The target is arsenate reductase (glutaredoxin): MTESTESETLRIAFVCVQNAGRSQMVYSFAQREVEQRGLEDATELITGGTRPADHVHDEVVRAMRVVGIDLSGRTPREITFEETQESDYVITMGCSADDVCPAGWAGESRDWNLNDPDGKSAAEVGRIRDEVERRVTDLFDEVEPQL

The starting antibody Fv, numbered sequentially along each chain, with heavy and light residues prefixed H: and L: and target residues left bare, is: VH: QVQLQQSGAELVKPGASVKLSCKASGYDFDKTIIYWVKQRPGQGLEWIGEIIPNPGEKNFNEKFKSKATLTVDKSSSTAYMQLSSLTSEDSAVYYCTREDYDDYWGQGTLVTVSA VL: DIQMTQSPASLSVSVGETVTITCRASENIGSSLAWYQQKQGKSPQLLVYAASNLADGVPSRFSGSGSGTQYSLKINSLQSEDFGSYYCQHSGVYYLTFGGGTKLEIK

Predicted complex (target, then binder):
């Protein structure tokens, strides 16, 4: 059965607890990959937390400036079951897929066991950022052929 | 081995300008924030401002916005600070350092402004 | 603008004593606070980052604590090499601020 282009969109949710560290970095590198690969019409990205903070962690904002990404205007937000229900992939980091994905959901969850940047040194946050960048690149290398 | 090597002492006249250098080695210059600190004799530390070598973003302490100009030369991994319209209040040691908390500071450059 | 008020400005103590230096922020700064040591004629050296984490190679007699607006650096069992100046430092996203410093002198 043939559907519209929008019904063929790959939907990926990036979720952590506070939406102020890891998921913000992951989401931002994913946006860059979509732009660089020309996948804007084939993908839909969302990010949120289970208990969002008031703002992105200052150490994360500073670390991402080093790669030309400004997170200072980002507002952490709560992810909803509706949003995860609509996603093909839910990638969690520091929270459980059971807490964010509805029972009977047919998509794929993955747990990225990323170190928490909160309260870490600039060097440690930089290493986490670089690991995030690598994992996001690998994710899009994997999924792009399916689009 | 990470190093930040600063240029030598400067003796300058009031009203002149001076350009200080800070040469980095042993790490990826483009992946750090470089910032500059002033310390007058017998006094505390003052942050002057910062520069991110790529893409060249700068932020300043408001006190120093019209006094200091920050630049980088990525090909030589060197950061520069130019101080303009010098007065005796500018006589100080100036340090460069990097953000990454690996505790790397330059050795300091003494600037003496004397009529 | 966030102001950092450091006290005392100077302190005269003997080897073996315990010293506490305080730093107060004009606003809540969370864990965005570091402590530096500076010996005469030398560059500053990092002691504590993120309010309470000891930098590599720093002796365990140093410790940092605090949150919100009140922070402390504690030196247990002071050694002769610990004399010098100490500074707290707050890192905002686009600016940094140093406290006024504490000069630690041998009695």
């Amino acid at each position: 059965m043939t559907e519209s282009t929008e019904s063929e969109t790959l939907r990926i949710a990036f979720v952590c607890v506070q939406n102020a560290g890891r998921s913000q970095m992951v989401y931002s590198f994913a946006q860059r990959e979509v732009e660089q690969r020309g996948l804007e019409d084939a993908t839909e990205l969302i990010t949120g937390g289970t208990r969002p903070a008031d703002h992105v962690h200052d150490e994360v904002v500073r670390a991402m400036r080093v790669v030309g990404i400004d997170l200072s205007g980002r507002t952490p937000r709560e992810i909803t079951f509706e949003e995860t229900q609509e996603s093909d992939y839910v990638i969690t980091m520091g929270c459980s897929a059971d807490d964010v994905c509805p029972a009977g959901w047919a998509g794929e969850s993955r747990d990225w066991n990323l170190n928490d940047p909160d309260g870490k040194s600039a060097a440690e946050v930089g290493r986490i950022r670089d690991e995030v960048e690598r994992r996001v690149t690998d994710l899009f290398d994997e999924v792009e052929p399916q689009l | 081995q990470v190093q930040l090597q600063q240029s030598g002492a400067e003796l300058v006249k009031p009203g002149a300008s001076v350009k200080l250098s800070c040469k980095a080695s042993g790490y990826d210059f483009d992946k750090t924030i470089i910032y500059w600190v002033k310390q007058r004799p017998g006094q505390g530390l003052e942050w002057i401002g910062e520069i991110i070598p790529n893409p060249g973003e700068k932020n300043f302490n408001e006190k120093f916005k019209s006094k200091a100009t920050l630049t980088v030369d990525k090909s030589s991994s060197t950061a520069y600070m130019q101080l303009s319209s010098l007065t005796s209040e500018d006589s100080a040691v100036y340090y460069c350092t990097r953000e990454d908390y690996d505790d790397y500071w330059g050795q300091g450059t003494l600037v003496t402004v004397s009529a | 603008d966030i102001q950092m008020t450091q006290s005392p400005a100077s302190l005269s103590v003997s080897v073996g004593e315990t010293v506490t230096i305080t730093c107060r922020a004009s606003e809540n700064i969370g864990s965005s606070l570091a402590w530096y040591q500076q010996k005469q004629g030398k560059s500053p050296q990092l002691l504590v980052y993120a309010a309470s984490n000891l930098a590599d190679g720093v002796p365990s007699r140093f410790s940092g604590s605090g949150s919100g607006t009140q922070y402390s650096l504690k030196i247990n069992s002071l050694q002769s090499e610990d004399f010098g100046s100490y500074y707290c430092q707050h890192s905002g996203v686009y600016y940094l601020t140093f406290g006024g410093g504490t000069k630690l002198e041998i009695k």

Every structure and outcome described here is a model prediction, not an experimental result.

The first variant is H:K31→S/H:E57→V/L:Y94→E. H:K31 in CDR-H1 forms a salt bridge with D130, and H:E57 in CDR-H2 forms one with R65. L:Y94 in CDR-L3 lies against R65 and S72 and hydrogen-bonds to D70 and S72. Carrying these substitutions, the binder is predicted to be severely impaired relative to the starting sequence. It cannot be placed reliably on the target, so there are no new contacts to inspect. Removing salt bridges while bringing a carboxylate toward D70 could plausibly do this, but the effects cannot be separated.

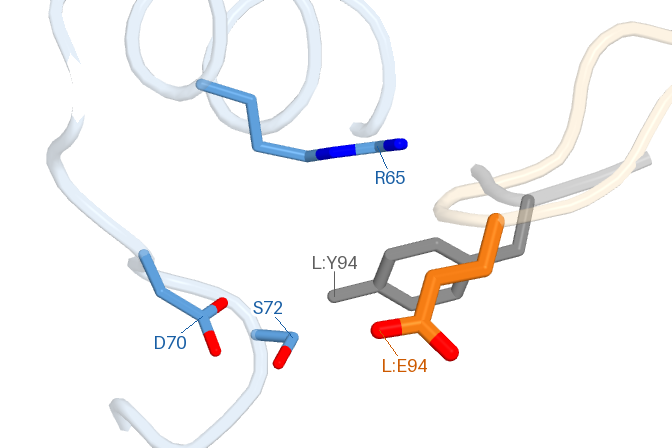
L:Y94→E beside R65, D70 and S72, with the old side chain in gray, the new one in orange and target residues in blue. These views use one predicted model apiece and draw its polar contacts as dashes; the text goes by what most predictions agree on, which may be fewer bonds.

The next variant, H:K31→R/H:D100→V, changes the lysine paired with D130 and a CDR-H3 aspartate whose backbone hydrogen-bonds to that of A123. With these applied, predicted binding is enhanced, and this becomes the parent sequence. H:R31 bridges both D130 and E133, though it sits near the like charge of R129, and H:V100 rests against R62. The salt bridges from H:E50 and H:E99 to R62 drop out, as does the packing of L:Y49 on K120. Arginine's broad guanidinium may suit the neighboring acids, and valine may suit the aliphatic stem of R62. Either could account for the gain.

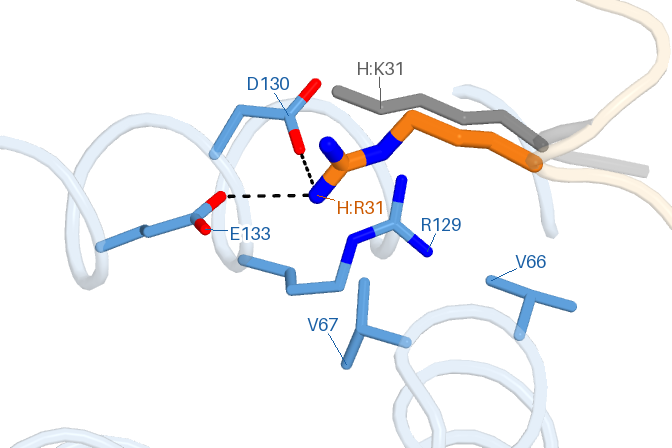
H:K31→R with V66, V67, R129, D130 and E133.

In H:T32→N/H:Y101→N/L:Y94→H, the threonine only grazes V66 and the heavy-chain tyrosine skims K120, S121 and A122, while L:Y94 lies on R65 and hydrogen-bonds to D70 and S72. Introduced into the binder, the set gives a predicted affinity that is essentially conserved, and the parent sequence stays. Both asparagines remain marginal. L:H94 keeps the contact with R65 without the hydrogen bonds, which suggests that the ring matters more than the hydroxyl.

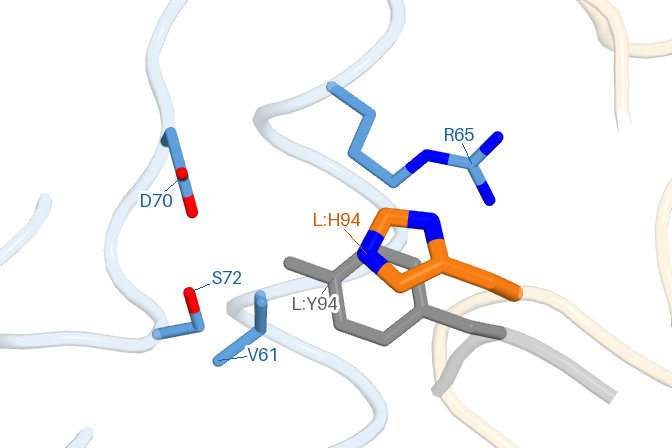
L:Y94→H with V61, R65, D70 and S72.

H:N54→L replaces a CDR-H2 residue that brushes R65 and V66. Carrying it, the binder is expected to bind about as well as the parent sequence, which is retained. The leucine makes only glancing contact with V66, probably too little for its hydrophobic surface to pay off.

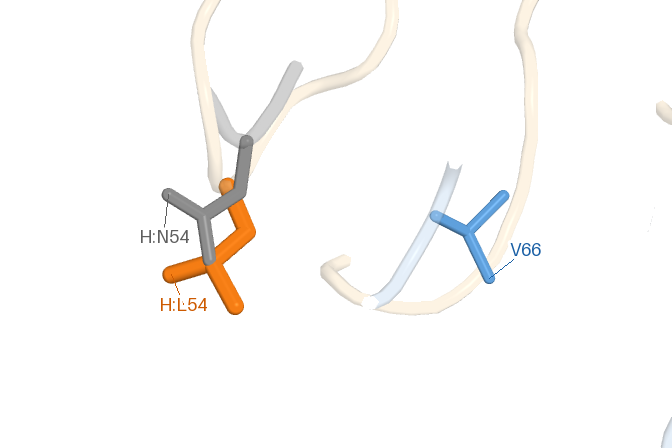
H:N54→L with V66.

L:Y94→F removes only the hydroxyl from the tyrosine that lies on R65 and hydrogen-bonds to D70 and S72. With it applied, computed binding is maintained, and the substitution is not kept. The phenyl ring still covers R65. As with histidine, losing the hydrogen bonds costs nothing evident, perhaps because water satisfies these loop residues just as well.

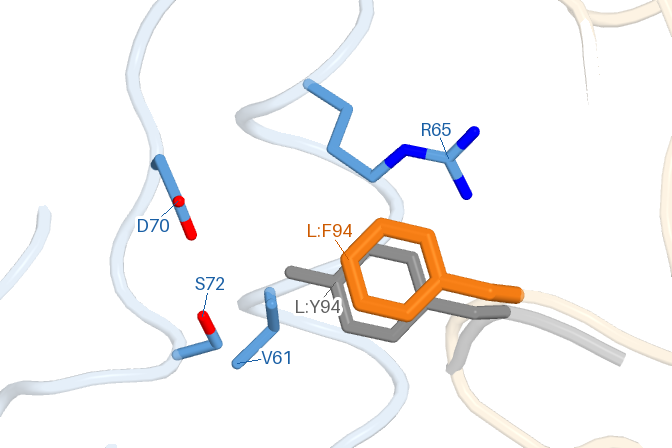
L:Y94→F with V61, R65, D70 and S72.

H:T32→I/L:N53→L/L:G92→D alters residues that lightly touch V66 and G119, respectively, and a CDR-L3 glycine whose backbone hydrogen-bonds to R62. Introduced together, they give a predicted affinity that is badly compromised. H:I32 stays peripheral, L:L53 has no persistent contact, and L:D92 loses the bond to R62 and sits near D58. Repulsion between the aspartates is a reasonable suspect, as is the loss of glycine's backbone freedom, but neither is tested alone.

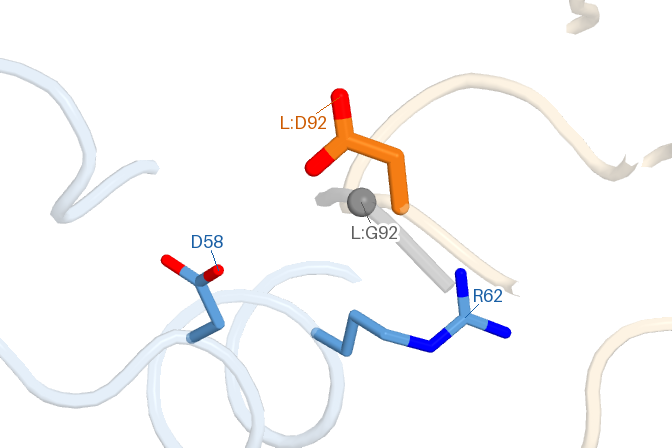
L:G92→D with D58 and R62.

H:D30→N neutralizes a CDR-H1 residue at the fringe of V66. Carrying it, the binder is predicted to be unchanged in binding, and the parent sequence stands. The asparagine is just as peripheral, so this charge seems to matter little.

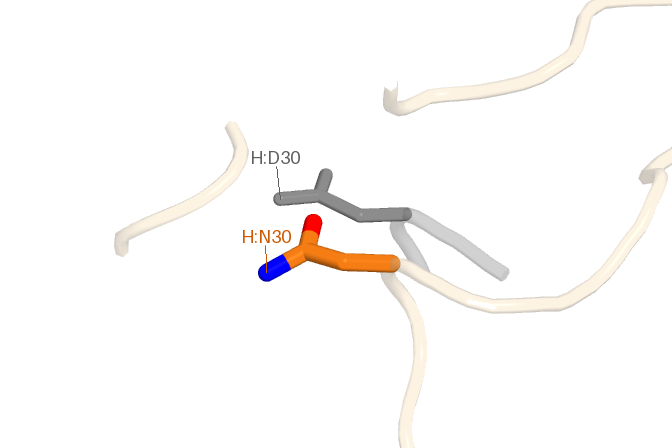
H:D30→N, with no target residue near enough to be drawn.

H:R31→M/H:E57→T/H:V100→Q changes the arginine paired with D130 and E133, the glutamate paired with R65 and the valine against R62. With these applied, predicted binding is sharply reduced, and no dependable arrangement of the complex emerges. Like the first variant, this one removes the charges at both H:31 and H:57. That hints that they help fix the binder's orientation, although each variant carries a further change.

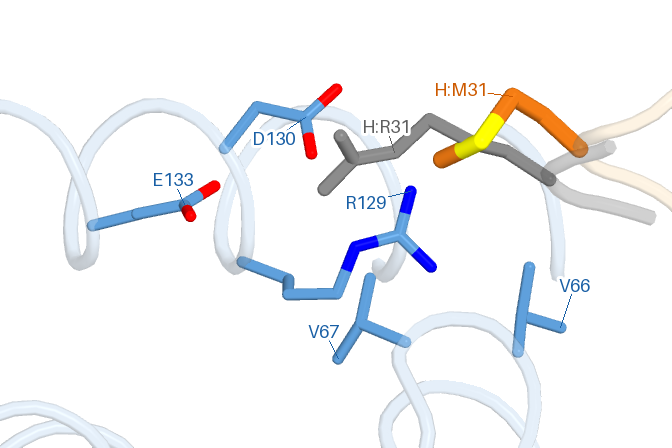
H:R31→M with V66, V67, R129, D130 and E133.

H:N59→Y enlarges a CDR-H2 residue that only just reaches R65. Introduced into the binder, it leaves the computed affinity about where it was and is not carried forward. The tyrosine settles against R65, but the salt bridge from H:E57 to that arginine disappears. One interaction appears to be traded for another, so this bridge can evidently be replaced.

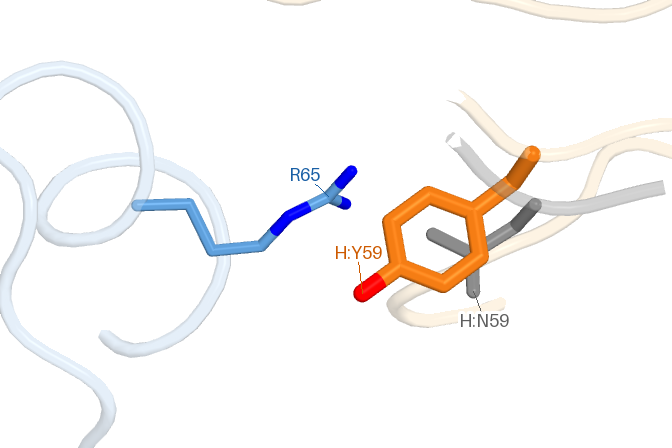
H:N59→Y with R65.

In H:V100→F/L:S32→N/L:Y94→F, the valine contacts R62, the CDR-L1 serine grazes D58, and the tyrosine has its contacts with R65, D70 and S72. Carrying these, the binder is predicted to be improved, and it becomes the parent sequence. H:F100 reaches R62, A63 and V66 on one helix and A122, V125 and G126 on another. L:N32 makes no lasting contact, and L:F94 stays on R65. Elsewhere, H:E50 regains its salt bridge to R62, H:E99 packs against that arginine, and H:R31 adds a backbone hydrogen bond with R129. The small alanines and glycine seem to leave a hydrophobic hollow that a ring can fill. Since L:Y94→F was neutral alone, this is an attractive explanation, though H:V100→F is not isolated.

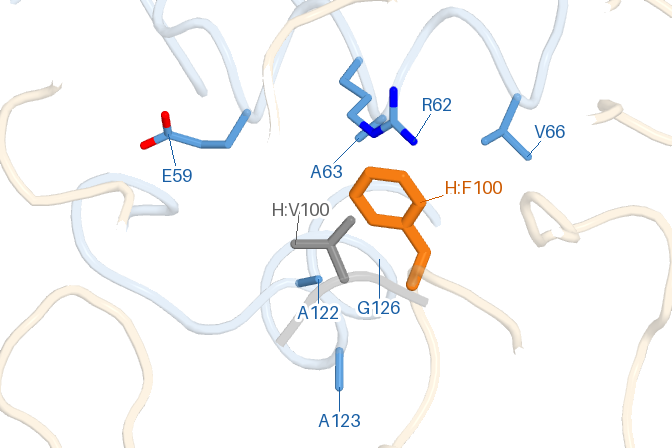
H:V100→F, with the old binder laid onto the new pose, among E59, R62, A63, V66, A122, A123 and G126.

L:V93→A trims a CDR-L3 residue that lies against D58 and V61 and hydrogen-bonds to R62 through the backbone. With it applied, predicted binding is enhanced, and the variant becomes the parent sequence. Alanine keeps those contacts and restores a backbone hydrogen bond with R65 that the starting design had, while its neighbor L:F94 now also packs against V61 and S72. The smaller side chain probably lets the loop sit closer to the helix.

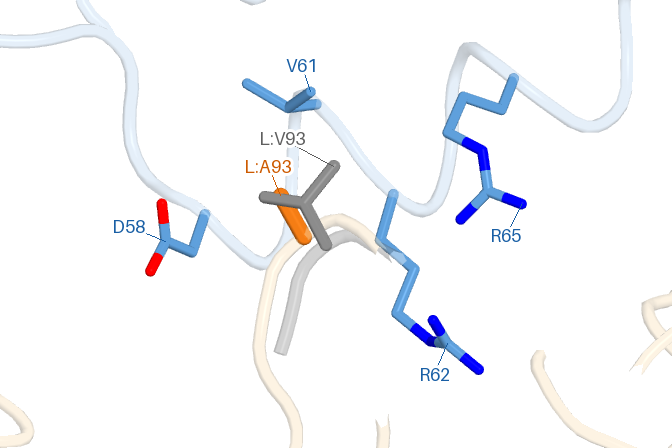
L:V93→A with D58, V61, R62 and R65.

H:T32→N/H:E99→F/H:Y101→V changes residues in slight contact with V66 and A123, along with H:E99 in CDR-H3, which packs against R62 and A122 and now forms a salt bridge with R62. Introduced together, they give a predicted affinity that is heavily compromised. H:F99 retains only A122, H:N32 remains marginal, and H:V101 has no stable contact. H:Y35 and the backbone of L:Y95 engage R62, but H:F100 loses R62 and A63, and H:R31 loses its hydrogen bond with R129. A bulky neutral group at H:99 may both deprive R62 of a countercharge and unseat the adjacent phenylalanine, although the other substitutions could contribute.

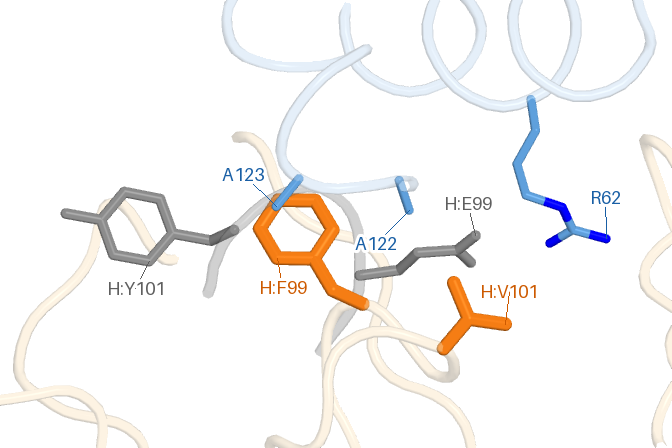
H:E99→F and H:Y101→V with R62, A122 and A123.

In H:I33→A/H:I52→W/L:A93→L, the first isoleucine covers R62 and V66, the second covers R65 and V66, and the alanine sits against D58 and V61 with backbone bonds to R62 and R65. Carrying these, the binder is predicted to be greatly impaired, and its position on the target becomes uncertain. A cavity at H:33 or crowding at H:52 could be responsible. So could leucine at L:93, which would fit the earlier preference for alanine over valine.

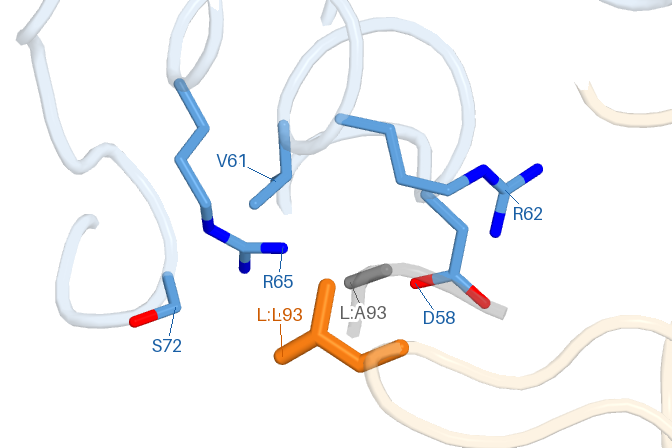
L:A93→L with D58, V61, R62, R65 and S72.

H:E99→W/L:N32→L replaces the glutamate that contacts A122 and pairs with R62, plus an asparagine now brushing D58 and E59. With these applied, computed binding is reduced. Tryptophan packs against R62 and A122 but cannot form the salt bridge, and the leucine stays marginal. The backbone of L:Y95 gains a hydrogen bond with R62, while H:F100 loses V125, H:R31 loses its bond with R129, and a salt bridge between H:D102 and R127 breaks. Both aromatics tried at H:99 thus accompany a disturbed H:F100, suggesting that bulk is unwelcome here, though neither is tested alone.

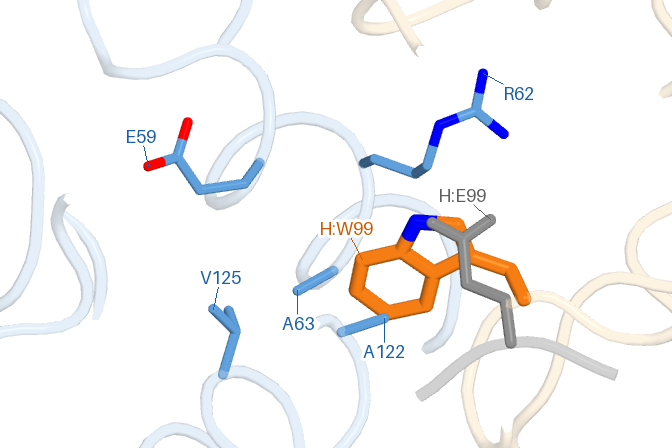
H:E99→W with E59, R62, A63, A122 and V125.

H:R31→D reverses the charge of the residue that bridges D130 and E133 and has a backbone hydrogen bond with R129. Introduced into the binder, it gives a predicted affinity that is compromised. The aspartate faces the like charge of D130 and makes none of the arginine's bonds. H:F100 also loses V125, and H:D102 loses R127. This lone substitution is the clearest sign that the site prefers a positive charge despite the nearby R129.

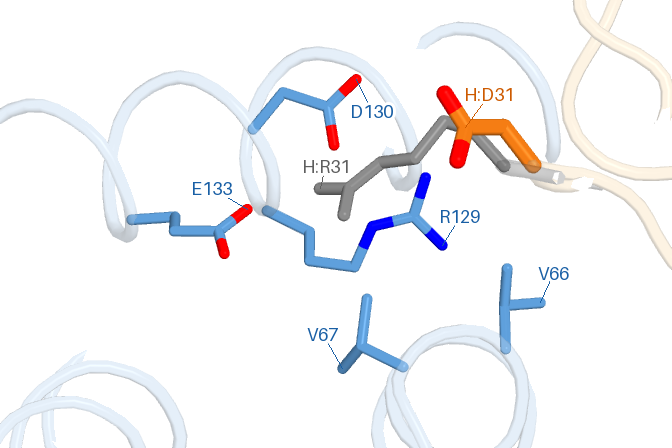
H:R31→D with V66, V67, R129, D130 and E133.

L:L96→I changes the branching of a CDR-L3 side chain resting against R62. Carrying it, the binder is expected to be unchanged in binding, and the leucine is kept. Isoleucine makes the same contact, so either shape seems adequate.

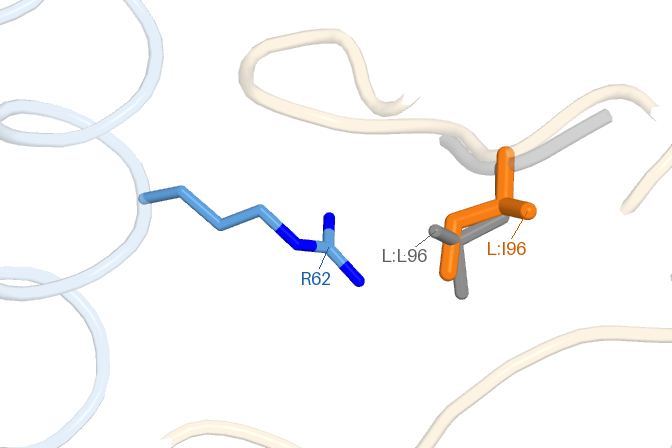
L:L96→I with R62.

The best design overall is therefore the parent sequence established by L:V93→A. It differs from the start by H:K31→R/H:D100→F/L:S32→N/L:V93→A/L:Y94→F, has a confidently modelled interface, and is predicted to bind far better.

Its sequence is: VH: QVQLQQSGAELVKPGASVKLSCKASGYDFDRTIIYWVKQRPGQGLEWIGEIIPNPGEKNFNEKFKSKATLTVDKSSSTAYMQLSSLTSEDSAVYYCTREFYDDYWGQGTLVTVSA VL: DIQMTQSPASLSVSVGETVTITCRASENIGSNLAWYQQKQGKSPQLLVYAASNLADGVPSRFSGSGSGTQYSLKINSLQSEDFGSYYCQHSGAFYLTFGGGTKLEIK

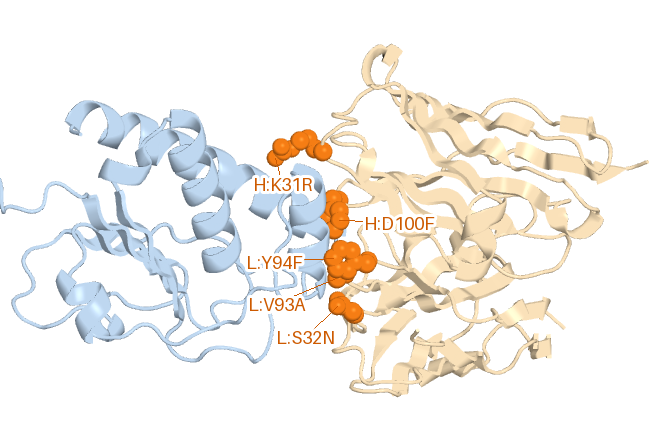
The whole final complex, with the target in pale blue, the binder in pale orange and the side chains that differ from the start as orange spheres.

For this target, the predictions favor a binder that spans the helices bearing R62 and D130, with a hydrophobic ring such as H:F100 between them, against A63, V66, A122, V125 and G126. Around that ring they favor complementary charges: arginine at H:31 for D130 and E133, and acids at H:50, H:57 and H:99 for R62 and R65, with H:D102 facing R127. The best design also keeps medium aliphatic side chains at H:33, H:52 and L:96 against R62, R65 and V66, while L:Y49, L:A50 and L:N53 meet the G119–S121 loop.

In CDR-L3, the predictions favor small residues at L:92 and L:93, which seem to let the backbone approach the arginines, followed by a ring at L:94 that needs no hydroxyl. The substitutions tried at the peripheral H:30 and H:54 bring no benefit. The clearest thing to avoid is an acid at H:31. On the weaker evidence of combined substitutions, the predictions also argue against an acid near D58, bulk at L:93, aromatics at H:99, and removing the charges at H:31 and H:57 together.